# A minibinder interface with S-adenosylmethionine decarboxylase

The starting design is a 69-residue helical minibinder set against a helix and the neighboring strands of its target, the S-adenosylmethionine decarboxylase proenzyme from Cyanophyceae.

Target sequence: MEFCGTHLLVEFSDCRNTELLDDLDQIEEVMREGLKVANFTLVQLFSHKFYPIGVTSVAIVSESHVSIHTYPETGHASIDIFHCSDGSLQLLRLMDYLKLHFEPSQFSYAEATRGRHLKVSTSTSACLLHSVA

Starting design: GFDVEKVDFARAVQTPDGAYDVMESLVDAGGSEEELKKLAERFLQYAKDESQKFMVNQLYREMLRRIQQ

Binder helix 4 supplies most of the interface. Its Phe54, Met55, Gln58 and Leu59 gather around target Leu92, with Ser51 reaching target Lys99 at one end and Glu62 reaching target Ser88 at the other. From helix 2, Pro16, Asp17 and Tyr20 meet the same target helix.

All structures and binding changes here are computed, not measured in a laboratory. Each step applies swaps to the baseline, the best binder so far.

## The middle and far end of helix 4

Step 1, M55G/E62H, replaces a methionine resting on target Leu92 and a glutamate that hydrogen-bonds to target Ser88 near the like-charged Asp86. Computed binding goes down. His62 bonds to Asp86 instead of Ser88, and Gly55 hardly reaches Leu92. Either loss, or glycine's tendency to loosen helices, could be responsible.

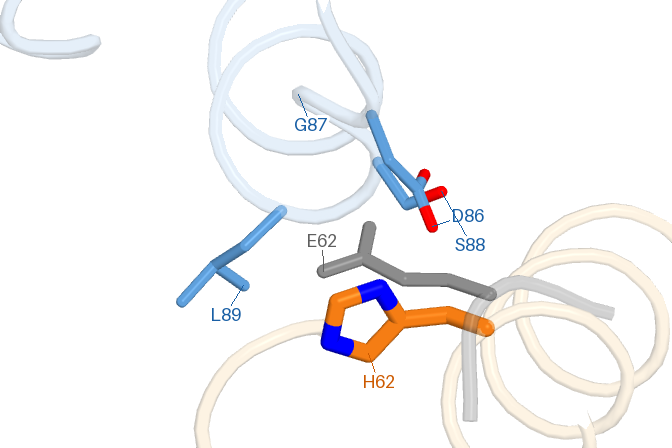
E62H beside target Asp86 and Ser88, with the old side chain gray, the new one orange and target residues blue. Throughout, dashed lines are the polar contacts of just the one model drawn; the discussion ignores those that don't recur across predictions.

Step 2, L59V, shortens a leucine lying against target Ser88 and Leu92. The variant is a poorer predicted binder. It cannot be placed reliably on the target, so contacts offer no explanation.

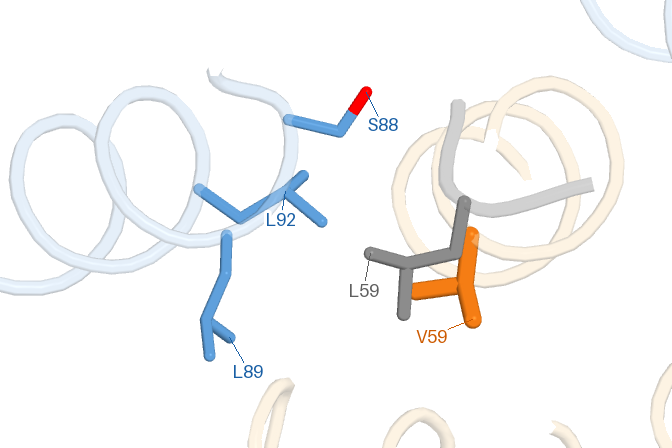
L59V near target Ser88, Leu89 and Leu92.

In step 3, N57R/R61K changes an asparagine that grazes target Leu128 and an arginine salt-bridged to target Glu111. The modelled interaction gets stronger, and both swaps enter the baseline. Lys61 keeps the bridge while Arg57 lies against Leu128. Arginine's longer reach may help, though neither swap is tested alone.

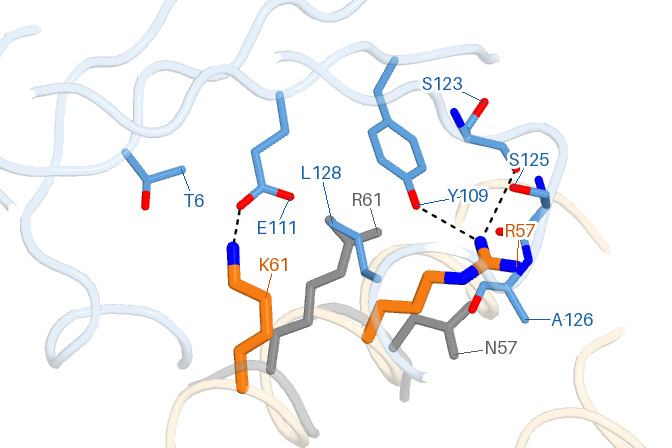
N57R/R61K with target Tyr109, Glu111 and Leu128.

Step 4 applies L59V to this baseline, where the leucine contacts target Leu92. The design ranks worse. Val59 only skims Leu92, the binder shifts, and its Gln58 loses a backbone hydrogen bond to target Ser88. Valine may be too short for this arrangement.

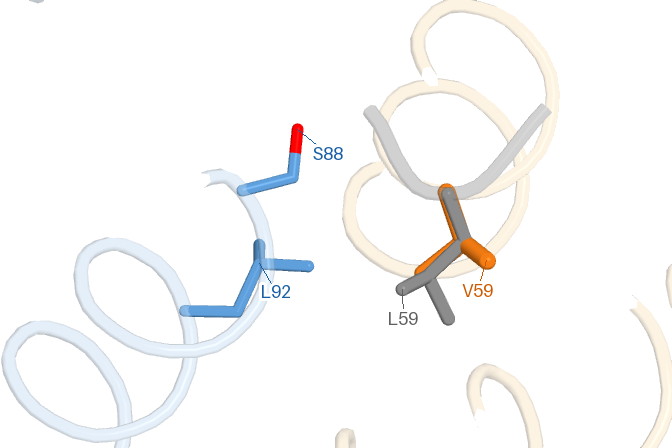
L59V beside target Ser88 and Leu92.

Step 5, Q58M, replaces a glutamine hydrogen-bonded to target Ser88 and Glu111. Computed binding goes up, and the swap is kept. The binder repositions, with Met58 nestled against target Ser88, Leu91, Leu92 and Glu111, and Glu62 gaining a bond to the backbone of target Gly87. A flexible, nonpolar chain seems to suit this leucine-lined site better than an amide.

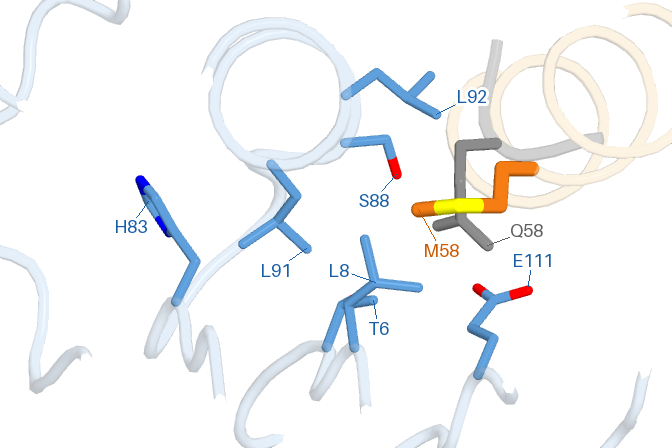
Q58M among target Ser88, Leu91, Leu92 and Glu111.

In step 6, S51G/M58N alters that methionine along with a serine lightly touching target Lys99, Phe107 and Tyr109. The modelled interaction gets far weaker. Asn58 hydrogen-bonds to target Ser88 and Glu111 but gives up Leu91, while Gly51 only brushes Lys99. This fits a nonpolar preference at position 58, although glycine may also destabilize the helix.

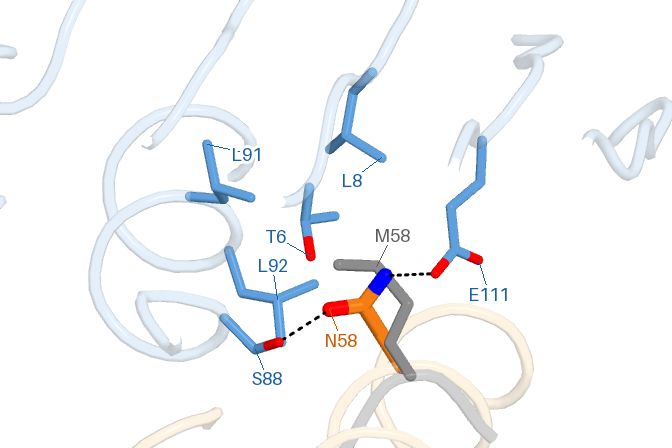
M58N among target Ser88, Leu91, Leu92 and Glu111.

## Helix 2 and the ends of helix 4

Step 7, P16V, replaces a helix 2 proline that sits on target Leu92. The result is a poorer predicted binder. Val16 touches both Leu89 and Leu92 of the target, so lost contact is no explanation; proline's rigid backbone may matter instead.

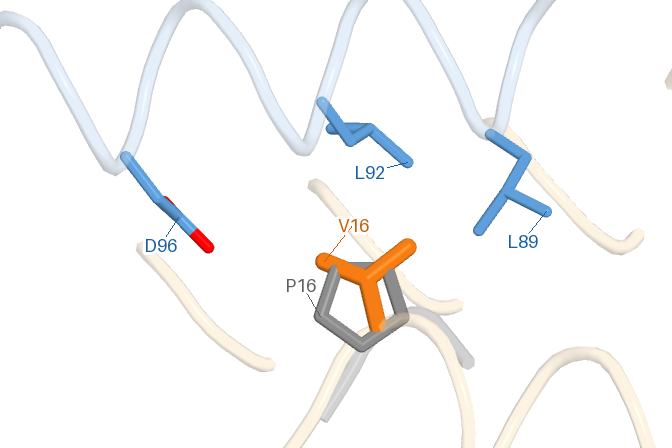
P16V near target Leu89, Leu92 and Asp96.

Step 8 is E50L/S51F/R65S. In the baseline, Glu50 makes a backbone hydrogen bond to target Tyr109, Ser51 skims the target nearby, and Arg65 touches target Phe3 and salt-bridges to Asp86. Computed binding goes down. In a shifted pose, Leu50 meets target Tyr109 and Ser123, and Phe51 spreads from the target helix to Phe107, but Ser65 has no lasting partner. The lost polar bonds, and Met58's withdrawal from target Leu91 and Glu111, may outweigh the new packing.

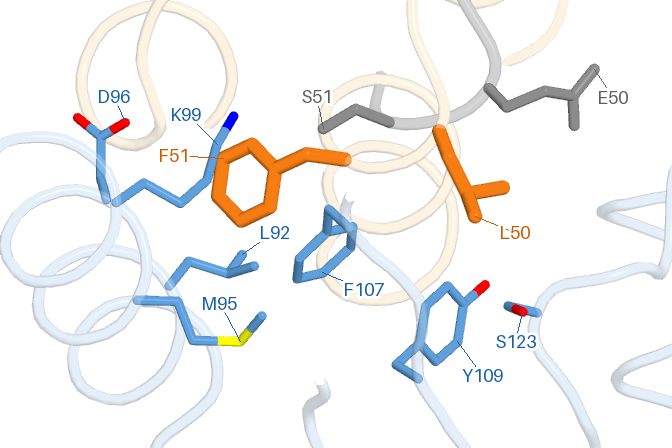
E50L/S51F with target Met95, Lys99, Phe107 and Tyr109.

Step 9, E62N/R65V, removes the same arginine and a glutamate hydrogen-bonded to target Gly87 and Ser88. The design ranks far worse. Asn62 touches target Asp86 and Ser88 without those bonds, and Val65 makes no stable contact. This polar network appears to be worth more than relief from the repulsion between binder Glu62 and target Asp86.

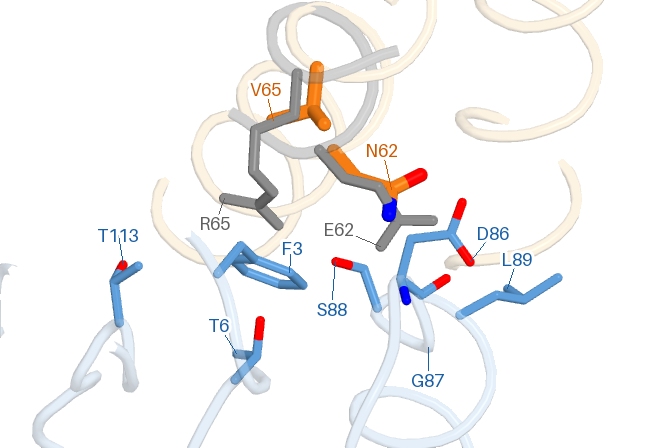
E62N/R65V near target Phe3, Asp86, Gly87 and Ser88.

In step 10, E50D shortens the glutamate that bonds to target Tyr109. Computed binding is essentially unchanged, and Glu50 stays. Asp50 makes the same backbone hydrogen bond, which presumably depends little on side-chain length.

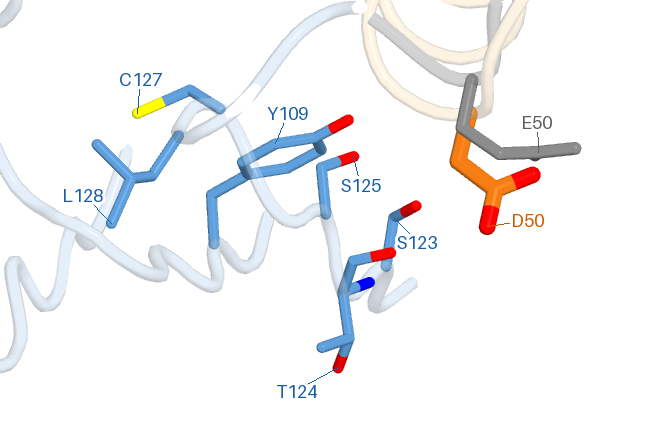
E50D near target Tyr109 and Ser123.

Step 11 makes S51F alone, replacing the serine at the edge of target Lys99, Phe107 and Tyr109. The modelled interaction gets stronger, and Phe51 joins the baseline. Its ring lies against target Met95, Asp96, Lys99 and Phe107, and the binder shifts so that its Asp49 salt-bridges to Lys99. The ring probably fills space that serine leaves open. The comparison also implicates one or both accompanying swaps in step 8.

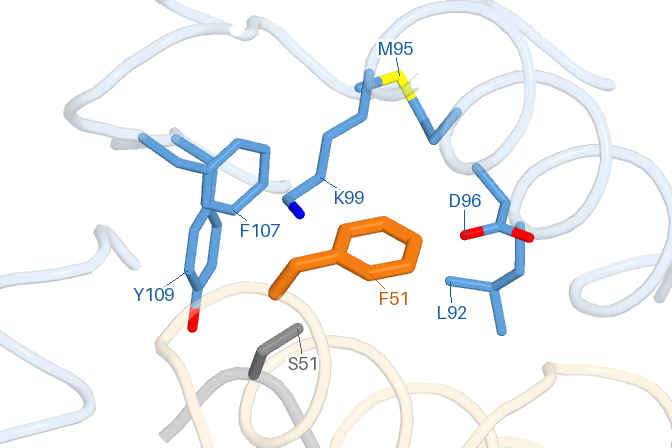
S51F among target Met95, Asp96, Lys99 and Phe107.

## The helix 4 face and its surroundings

Step 12, A29S, changes a helix 2 alanine with no persistent target contact. The design ranks about the same, and the baseline stands. Ser29 also stays clear of the target, which likely explains the indifference.

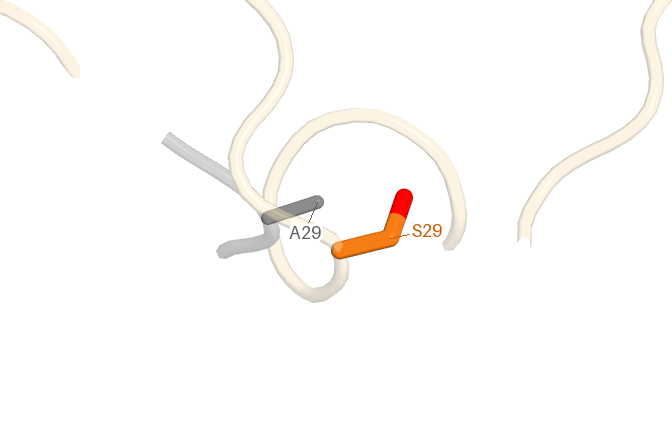
A29S, with no target residue close enough to show.

Step 13, E50W, replaces a glutamate that now only grazes target Phe107. Computed binding goes down sharply. Trp50 contacts target Phe107, Tyr109 and Thr124, but binder Asp49, Phe54 and Pro16 lose their respective partners Lys99, Phe107 and Asp96. The bulky ring seems to gain its contacts at their expense.

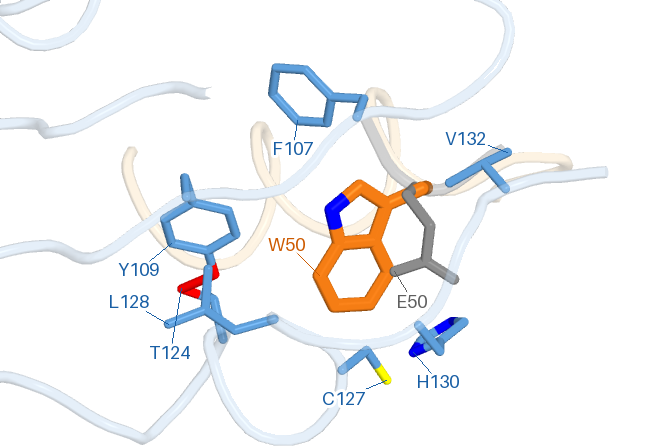
E50W beside target Phe107, Tyr109 and Thr124.

Step 14, A10E/A29S/L59V, changes two alanines outside the interface and the leucine on target Leu92. This is a better predicted binder, and all three swaps carry forward. Glu10 and Ser29 make no lasting contact, and Val59 only brushes target Ser88 and Leu92. Elsewhere, binder Met58 regains target Glu111, and Arg65 bonds to the backbone of target Asp86. These adjustments may help, but no single swap can be credited: alone, A29S is neutral and L59V ranks worse on earlier baselines.

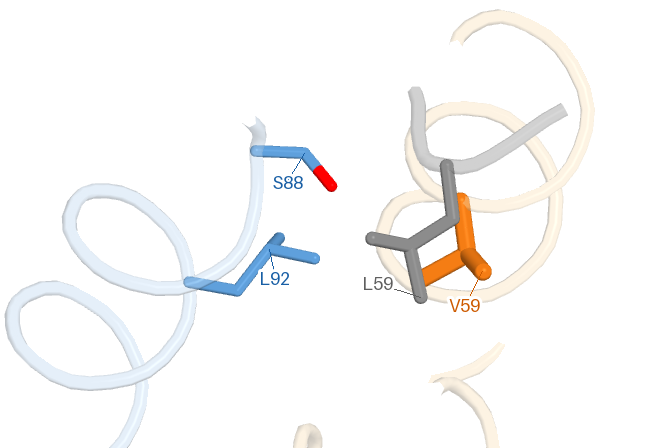
L59V next to target Ser88 and Leu92.

Step 15, D49G/E50V/F54W, replaces the aspartate bridged to target Lys99, the glutamate near target Phe107, and a phenylalanine seated among target Leu8, Leu92, Phe107 and Tyr109. The modelled interaction gets far weaker. No dependable placement emerges, so a lost salt bridge and crowding by tryptophan are only possibilities.

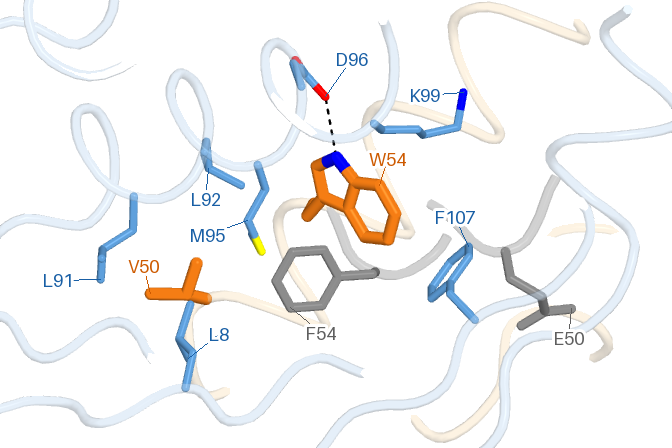
E50V/F54W with target Leu8, Leu92, Met95 and Phe107.

Step 16, F51E, exchanges the ring lying against target Met95, Asp96, Lys99 and Phe107 for a carboxylate. The design ranks worse. The binder shifts, and Glu51 takes over the Lys99 salt bridge from Asp49, leaves Met95 and sits near the negative Asp96. Repulsion and reduced nonpolar contact probably both contribute.

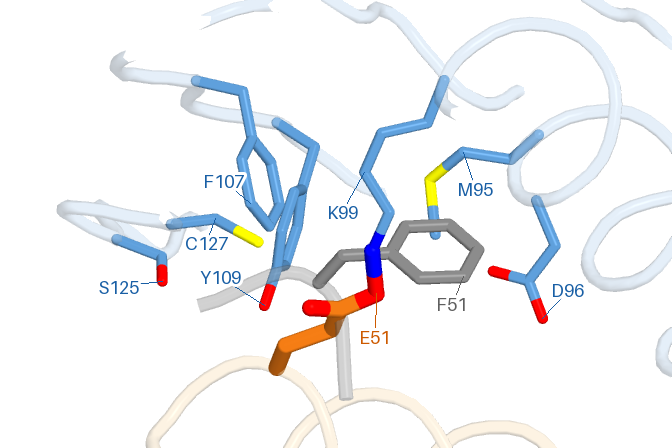
F51E among target Met95, Asp96, Lys99 and Phe107.

## What the target asks of a binder

The best design comes from step 14 and carries A10E/A29S/S51F/N57R/Q58M/L59V/R61K. It ranks far better than the start, and its interface is predicted with confidence.

Final design: GFDVEKVDFERAVQTPDGAYDVMESLVDSGGSEEELKKLAERFLQYAKDEFQKFMVRMVYKEMLRRIQQ

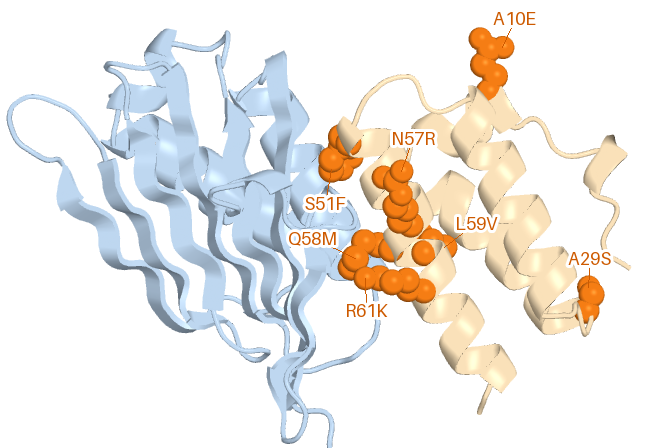
The final complex, with the target pale blue, the binder pale orange and side chains that differ from the start as orange spheres.

The predictions favor a nonpolar binder face over target Leu92, Met95 and Phe107. Single swaps support phenylalanine at position 51, methionine at 58 and proline at 16. Binder Phe54 and Met55 complete this face, though they are only varied alongside other residues, and the choice of leucine or valine at 59 appears to depend on context.

Around that core, the favored design pairs binder Asp17, Asp49, Lys61 and Arg65 with the opposite charges of target Arg93, Lys99, Glu111 and Asp86, and keeps Glu62 hydrogen-bonded to target Ser88. The predictions disfavor tryptophan at binder position 50, glutamate in place of Phe51, and combinations that put glycine into helix 4 or strip the polar bonds at 62 and 65. Added bulk is expected to help where it fills open space without displacing its neighbors' key contacts.